# Editing a Minibinder Against an HTH cro/C1-Type Domain

The target is an HTH cro/C1-type domain-containing protein from *Clostridium neonatale*.

Target sequence: MSIGDNIKKYRKLNKLTQKELGEKIGKKAITVRQYESGYIEPPTSVLIKIGEVLNVPTEKLINDSGSEISLPPVTSETAKLVEKALGIVDIEYTQEEKEALALTDALDILLKRNGYDISSFTASEADLIIKNIENMVTIMANLKEKK

Starting binder, the first reference: SEELERILKKIKSDLNFLFFIVDKGLLSEKEADKYLEALERLEDFIESLLEQGDEKFEERAKQYLEAVENIFKEKFPDLWEYHKKLKKEKKKSQ

Predicted complex (target, then binder):
Amino acid sequence: MSIGDNIKKYRKLNKLTQKELGEKIGKKAITVRQYESGYIEPPTSVLIKIGEVLNVPTEKLINDSGSEISLPPVTSETAKLVEKALGIVDIEYTQEEKEALALTDALDILLKRNGYDISSFTASEADLIIKNIENMVTIMANLKEKK
Amino acid sequence: SEELERILKKIKSDLNFLFFIVDKGLLSEKEADKYLEALERLEDFIESLLEQGDEKFEERAKQYLEAVENIFKEKFPDLWEYHKKLKKEKKKSQ
Repeated sequence: MSIGDNIKKYRKLNKLTQKELGEKIGKKAITVRQYESGYIEPPTSVLIKIGEVLNVPTEKLINDSGSEISLPPVTSETAKLVEKALGIVDIEYTQEEKEALALTDALDILLKRNGYDISSFTASEADLIIKNIENMVTIMANLKEKK
Repeated sequence: SEELERILKKIKSDLNFLFFIVDKGLLSEKEADKYLEALERLEDFIESLLEQGDEKFEERAKQYLEAVENIFKEKFPDLWEYHKKLKKEKKKSQ
């Protein structure tokens, strides 16, 4: 992963916007966006500051230790944020889209009831949980074959 | 999804263009900010879908990108044409 990809990854793990990270490191939001995109590369002194703010060793910003970190799953809340940023209103979701959002929203509820937030899980972890639930539903449905 | 990765590549191209024209003084940072934010949120949306292996939102992701690009194109048609010109030149040199 690039330095920019790692900055974005750890910024999101710290639940910071690009503007908030910029404020903490003395840089404009657009400068942080440029670092994350790879349009410009942060100087070493700035990279060290980023690591301090994000509570991550500089080595991890330069070199991911071998695990890809992925973003949390798409929920109704995150889709709403995209639409708000785009200035879009009254978009009709397809039935498939409604079902997908309902599943991730339900998982978020289950996680919150157990003391977790869905944003603490990767999209891959969420997908695995959902698939295991679906498998159990199939098993139970087969056991209830009509008589 | 091949299509979601294609859309993501288009988003990254649009972001780099916005950075470029801001650096050149062709668009102010303040004017660019809403487009940069919209594209970043769309980028995150698509990256999450790729991680989930979810193709149900492919058409919606395309519609979101088209919406941002159309709003920009309507307000800054000369800059949009410049973007397309630079894209074609880069493609030919590669």

Every structure here is a computed model, and whether an edit helps, hurts or leaves binding alone is likewise a computer's judgment, not a laboratory measurement.

## E37->D and F57->M

Is the binder predicted to bind better or worse after E37->D and F57->M?

Better, by prediction, so both edits carry forward into the reference. F57, in the loop before helix 3, lies against the target's E97, A100 and L101; M57 keeps E97 and L101. On helix 2, residue 37 only grazes the target's R33 before and after. Methionine is still greasy enough for L101, which may be why the smaller contact costs nothing, but the pair doesn't show which edit helps.

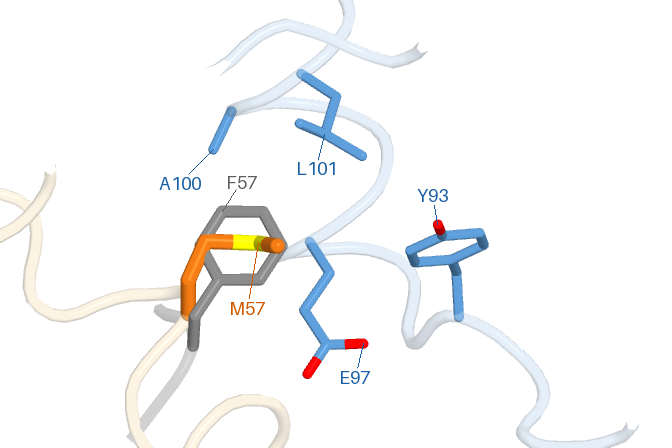
F57->M in close-up, with the old side chain gray, the new one orange, and the target's Y93, E97, A100 and L101 blue. These views use one predicted model apiece and draw its polar contacts as dashes; the text goes by what most predictions agree on, which may be fewer bonds.

## D37->Q and M57->K

Estimate whether D37->Q and M57->K improve, impair or maintain binding.

They likely impair it, and severely; the reference stays. M57 rests on the target's E97 and L101, while D37 has only a light touch on R33 and A85. The model can't place this candidate reliably, so its new contacts can't be read. Lysine could pair with E97, but its charge probably sits poorly beside greasy L101. Losing the negative charge at 37 may also matter.

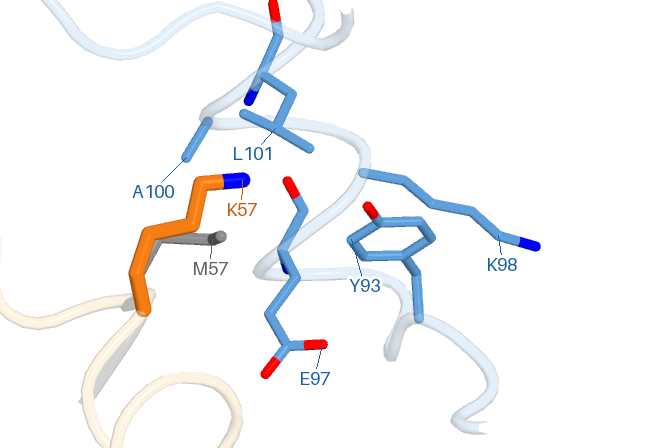
M57->K laid onto the earlier design's pose, with the target's Y93, E97, K98, A100 and L101.

## L36->V and M57->Y

Could L36->V and M57->Y boost the avidity of the binder for the target?

No, they likely reduce binding by a wide margin, and neither is kept. L36, on helix 2, covers the target's I30 and R33; M57 covers E97 and L101. No trustworthy placement emerges for the candidate. Valine is smaller than leucine and may fill less of the space by I30, while tyrosine brings a polar hydroxyl to a greasy spot. The two effects can't be separated.

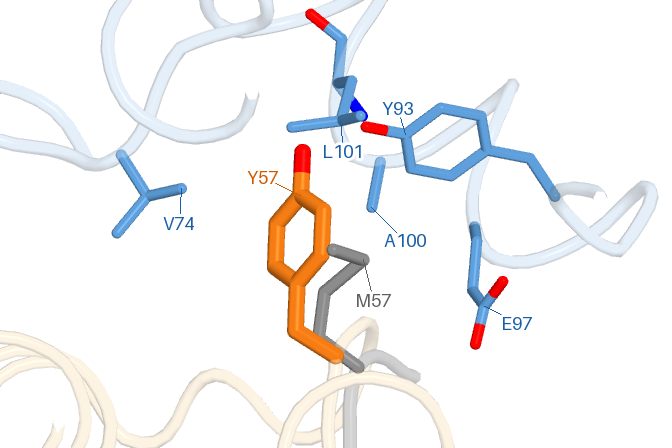
M57->Y laid onto the earlier design's pose, with the target's V74, Y93, E97, A100 and L101.

## L36->Y and L49->V

Would L36->Y and L49->V strengthen how the binder grips the target?

No, the grip is predicted to weaken, and the reference is unchanged. Y36 still covers the target's I30 and R33, but V49, also on helix 2, has only a faint contact with V74, where L49 packs firmly. Elsewhere, the binder's V22 leaves I30 and E29 drops its salt bridge with K28. The shorter valine probably reaches V74 less well, though the bulkier Y36 may share the blame.

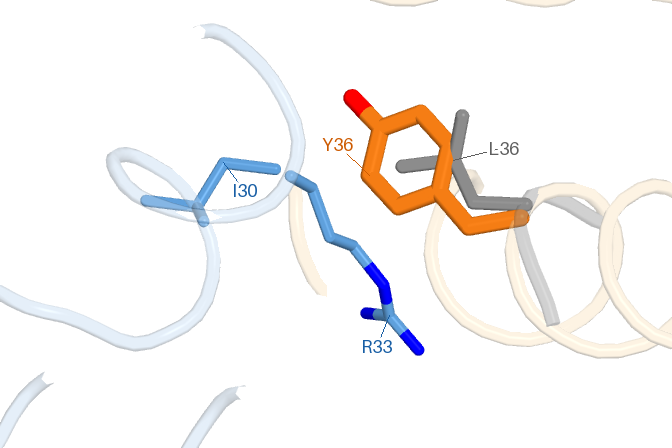
L36->Y in close-up, with the target's I30 and R33.

## E51->Q and D54->L

Is the binder predicted to bind better or worse after E51->Q and D54->L?

Much better, according to the prediction, and both edits join the reference. At the end of helix 2, E51 packs on the target's A123 and S124 and hydrogen-bonds to S124. Q51 keeps that bond, adds one to the backbone of I69, and now packs on E68 and A123. In the following loop, D54 just brushes A100, whereas L54 packs on V74 and A100. Trading acids for a neutral side chain near E68 and a greasy one near V74 plausibly suits this surface, but the gain belongs to the pair.

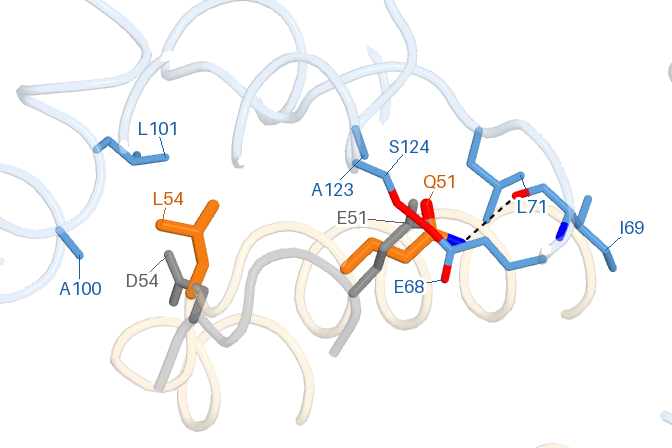
E51->Q and D54->L in close-up, with the target's E68, I69, L71, A100, L101, A123 and S124.

## R41->L and K56->V

Estimate whether R41->L and K56->V improve, impair or maintain binding.

They likely maintain it, so the reference keeps R41 and K56. On helix 2, R41 packs on the target's A85; L41 moves to V82 and L86. In the loop, K56 has a salt bridge with E96 and packs on E96 and A100, while V56 packs on E96 and E97. New greasy contact at 41 may offset the lost salt bridge, leaving little net change.

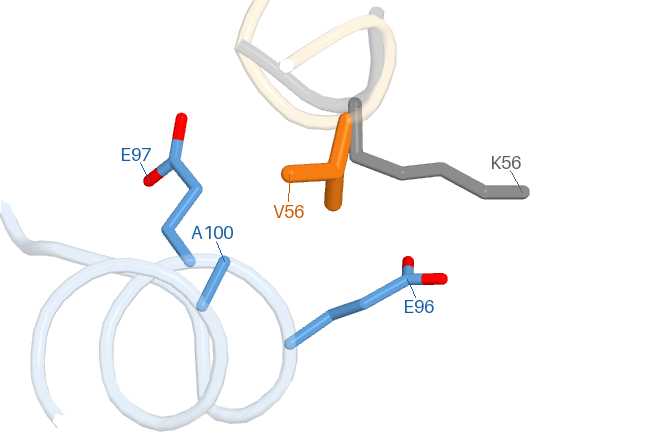
K56->V in close-up, with the target's E96, E97 and A100.

## F19->Y, E47->Q, Q52->F and L54->I

Could F19->Y, E47->Q, Q52->F and L54->I boost the avidity of the binder for the target?

No, the four together likely reduce binding drastically, and none is adopted. F19, on helix 1, is surrounded by the target's I30, R33, Q34, S37 and Y39. On helix 2, E47 packs on L71, and Q52 hydrogen-bonds to T104 and to the backbone of V74. L54 packs on V74 and A100. The candidate's own contacts are too uncertain to use. One plausible cost is Q52's hydrogen bonding, which phenylalanine's side chain can't replace; the bundle leaves the main culprit open.

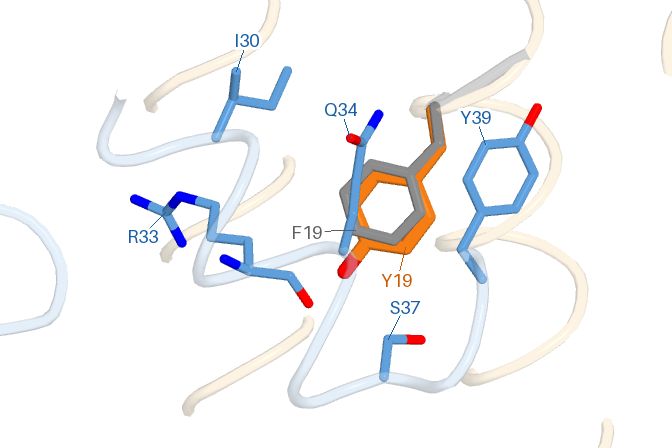
F19->Y laid onto the earlier design's pose, with the target's I30, R33, Q34, S37 and Y39.

## D44->S and V68->D

Would D44->S and V68->D strengthen how the binder grips the target?

No, they are predicted to weaken it greatly, and the reference stands. D44, on helix 2, forms salt bridges with the target's K8 and K12 and packs on L71. V68, on helix 3, packs on L86. The modelled candidate has no dependable position. Serine has no charge to offer the two lysines, and aspartate puts one against a greasy leucine, so both edits probably run against their surroundings.

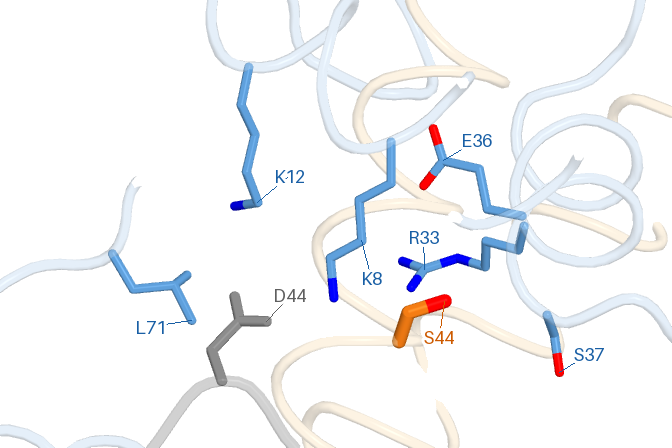
D44->S laid onto the earlier design's pose, with the target's K8, K12, R33, E36, S37 and L71.

## F19->R, S48->E, K56->S and R60->T

Is the binder predicted to bind better or worse after F19->R, S48->E, K56->S and R60->T?

Far worse, by prediction, and all four are set aside. F19 fills its site around the target's I30 and Y39. S48, on helix 2, hydrogen-bonds to the backbone of P72, and K56 has its salt bridge with E96. R60, on helix 3, does the most: salt bridges with E83 and E97, hydrogen bonds to the backbone of I91 and E92, and packing on Y93. No reliable new contacts can be read. Threonine can't replace arginine's positive charge, a likely part of the loss, though not a proven one.

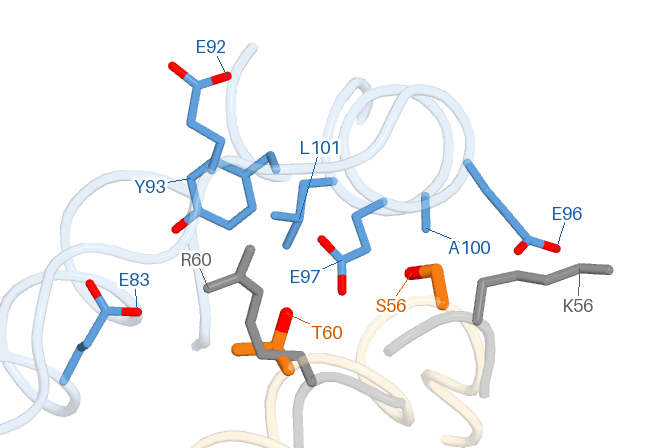
R60->T and K56->S laid onto the earlier design's pose, with the target's E83, E92, Y93, E96, E97, A100 and L101.

## F20->M and L54->S

Estimate whether F20->M and L54->S improve, impair or maintain binding.

They likely impair it, so the reference keeps F20 and L54. On helix 1, residue 20 holds the same hydrogen bond from its backbone to the target's Y39 in both versions. In the loop, L54 packs on V74 and A100, but S54 has no lasting contact. The binder's Q52 also loses its packing on V74 and its hydrogen bond to T104. Small, polar serine probably can't fill leucine's greasy place.

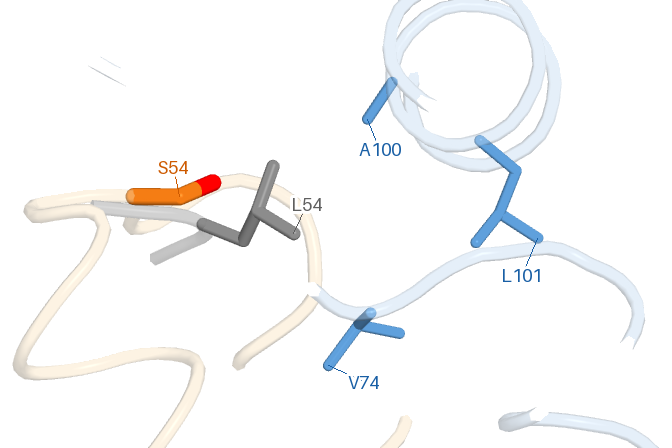
L54->S in close-up, with the target's V74, A100 and L101.

## D23->G and L42->H

Could D23->G and L42->H boost the avidity of the binder for the target?

No, they likely reduce binding, and neither is kept. D23, on helix 1, hydrogen-bonds to the target's Q34 and Y39; G23 makes no steady contact. On helix 2, residue 42 only skims L86 either way. Glycine has no side chain to make those hydrogen bonds, which is the likeliest reason, though L42->H isn't cleared.

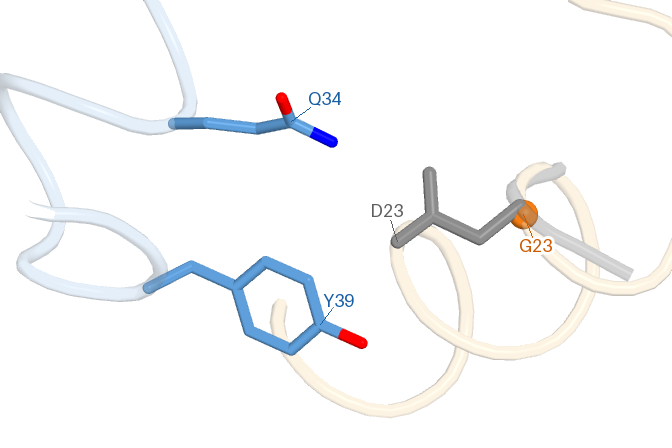
D23->G in close-up, with the target's Q34 and Y39.

## E29->Q, E40->I, D44->S and K56->R

Would E29->Q, E40->I, D44->S and K56->R strengthen how the binder grips the target?

No, the prediction is a much weaker grip, and the reference holds. Three of these residues are acids on helix 2: E29 pairs with the target's K28, E40 with R33 and Q18, and D44 with K8 and K12. K56, in the loop, pairs with E96. The candidate's placement is unreliable. Removing three negative charges that face positive ones is probably costly, but no single loss can be singled out.

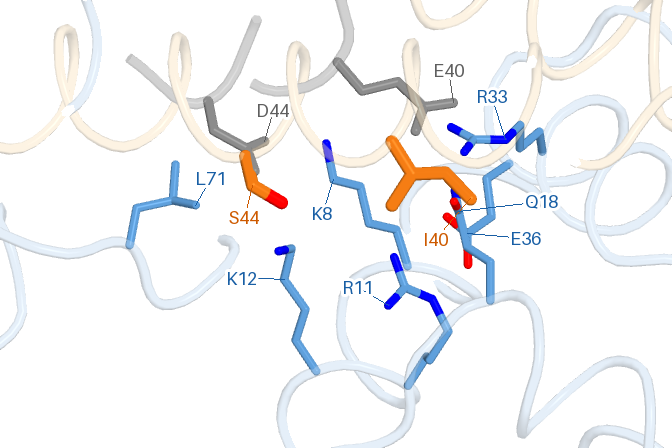
E40->I and D44->S laid onto the earlier design's pose, with the target's K8, R11, K12, Q18, R33, E36 and L71.

## L36->K and S48->M

Is the binder predicted to bind better or worse after L36->K and S48->M?

Much worse, by the computed verdict, so both are dropped. L36 packs on the target's I30 and R33, and K36 has no steady contact. S48 gives up its hydrogen bond to the backbone of P72, while M48 packs on L71, P72 and V74. The salt bridge between the binder's E29 and the target's K28 disappears too. Lysine is probably a poor fit because its positive charge comes near R33; how much M48 adds or costs is unclear.

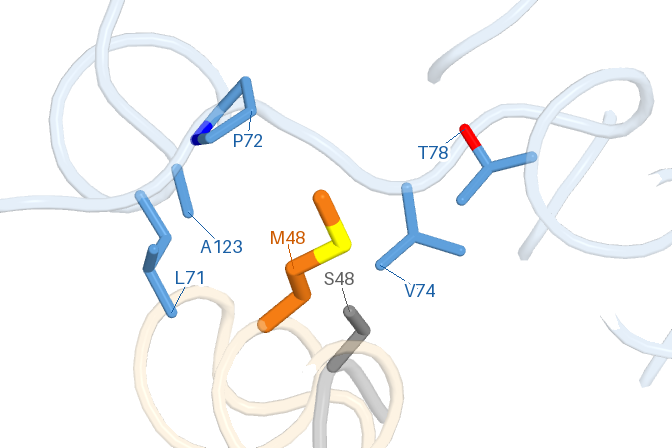
S48->M in close-up, with the target's L71, P72, V74, T78 and A123.

## L36->I and R41->S

Estimate whether L36->I and R41->S improve, impair or maintain binding.

They likely maintain it, and the reference stays as it is. I36 keeps its packing on the target's R33 but not on I30. R41 packs on A85, and S41 reaches nothing steadily. Meanwhile the binder's D37 gains a salt bridge with R33, and F20 packs on Y39 but loses its backbone hydrogen bond there. Isoleucine matches leucine in size and greasiness, which may explain why this swap is tolerated.

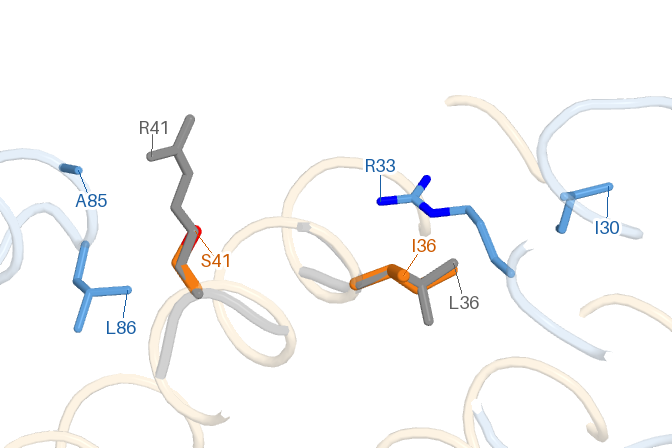
L36->I and R41->S in close-up, with the target's I30, R33, A85 and L86.

## K12->M, F45->M, E47->I and Q52->E

Could K12->M, F45->M, E47->I and Q52->E boost the avidity of the binder for the target?

No, they likely cut binding sharply, and none is carried forward. K12, on helix 1, hydrogen-bonds to the backbone of the target's S37. On helix 2, F45 packs on V74, A79 and V82, E47 on L71, and Q52 on P73, V74 and A123. The model finds no firm position for the replacements. Methionine lacks phenylalanine's aromatic ring, so F45->M may leave its pocket less well filled, but four edits at once hide the cause.

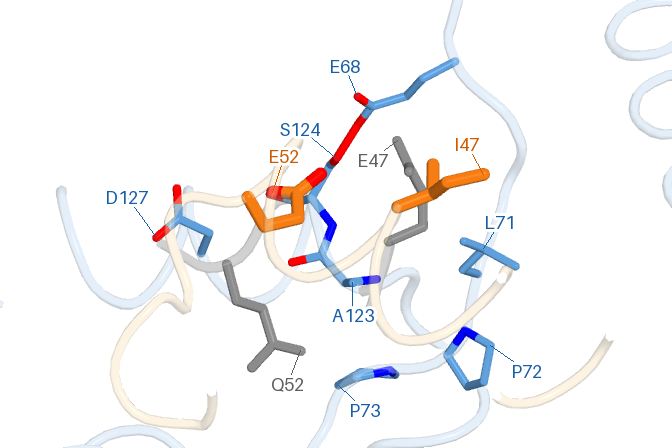
Q52->E and E47->I laid onto the earlier design's pose, with the target's E68, L71, P72, P73, A123, S124 and D127.

## E43->L and F45->M

Would E43->L and F45->M strengthen how the binder grips the target?

No, they are expected to weaken it greatly, and the reference is unchanged. E43, on helix 2, barely meets the target's K8, while F45 packs among V74, A79 and V82. The candidate's contacts can't be trusted. Since F45 has far more to lose, its missing ring is the likelier problem, though E43->L also removes a negative charge near K8.

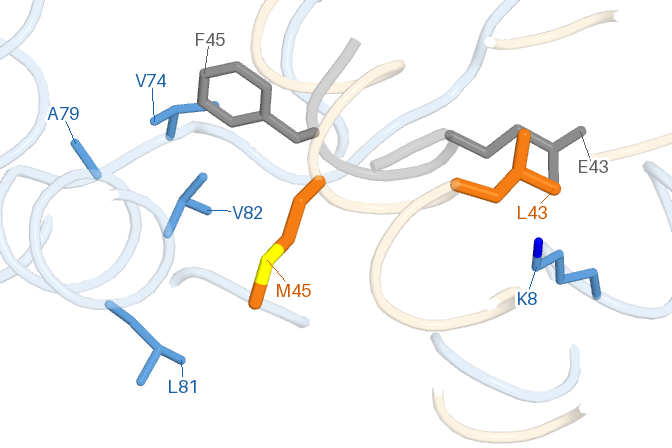
F45->M and E43->L in close-up, with the target's K8, V74, A79, L81 and V82.

## E40->M, K56->V, A67->H and V68->F

Is the binder predicted to bind better or worse after E40->M, K56->V, A67->H and V68->F?

Better, the prediction says, and all four edits enter the reference. M40 keeps its packing on the target's R33 but loses E40's salt bridge there and its hydrogen bond to Q18; the binder's D37 now pairs with R33. V56 touches E96, E97 and A100 only lightly. On helix 3, H67 packs on L86 and I88 and hydrogen-bonds to the backbone of L86, while F68 still packs on L86. The added contact at 67 may outweigh the losses, but the contacts don't settle which edit matters.

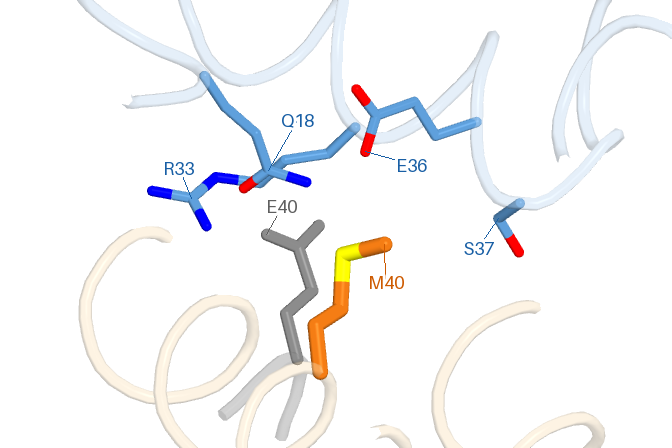
E40->M in close-up, with the target's Q18, R33, E36 and S37.

## The final design

The last reference is the best design overall, and it is predicted to bind far better than the starting binder. It carries E37->D, E40->M, E51->Q, D54->L, K56->V, F57->M, A67->H and V68->F.

Final binder: SEELERILKKIKSDLNFLFFIVDKGLLSEKEADKYLDALMRLEDFIESLLQQGLEVMEERAKQYLEHFENIFKEKFPDLWEYHKKLKKEKKKSQ

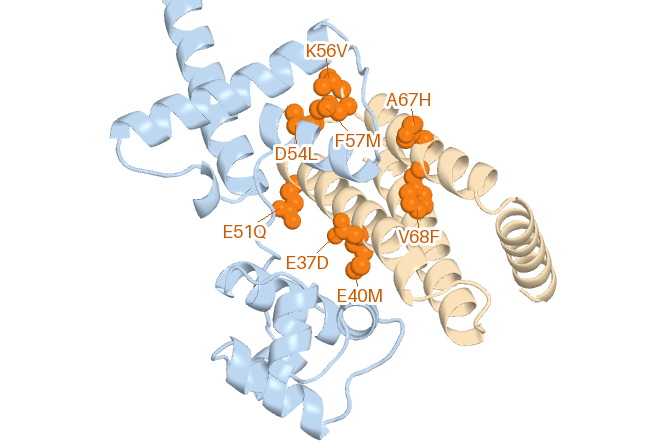
The whole final complex, target pale blue and binder pale orange, with side chains that differ from the start as orange spheres.

## What this target wants from a binder

The predictions favor a greasy core along helices 1 and 2. F19 sits among the target's I30, R33, Q34, S37 and Y39, and F45 among V74, A79 and V82; every candidate that changes either is predicted to do far worse, always alongside other edits. Position 36 favors leucine or isoleucine, while valine, tyrosine and lysine appear only in losing candidates. In the loop, leucine at 54 and methionine at 57 look best, and serine at 54 or lysine or tyrosine at 57 is best avoided.

Around that core, the predictions favor matched charge and polarity: D44 facing the target's K8 and K12, E29 facing K28, R60 facing E97, and D23 bonding to Y39. Q52, bonding to T104 and the backbone of V74, and S48, bonding to the backbone of P72, also look worth keeping. Glutamine at 51 suits the area near E68.

Some positions look forgiving. R41 tolerates leucine or serine, and K56 tolerates valine, though serine and arginine at 56 appear only in losing bundles. Position 40 can give up its charge for methionine, at least alongside the final edits at 56, 67 and 68. On helix 3, histidine at 67 and phenylalanine at 68 fit near L86, where an acid at 68 is a poor bet. Most of these lessons come from edits made together, so each is a lead to test singly.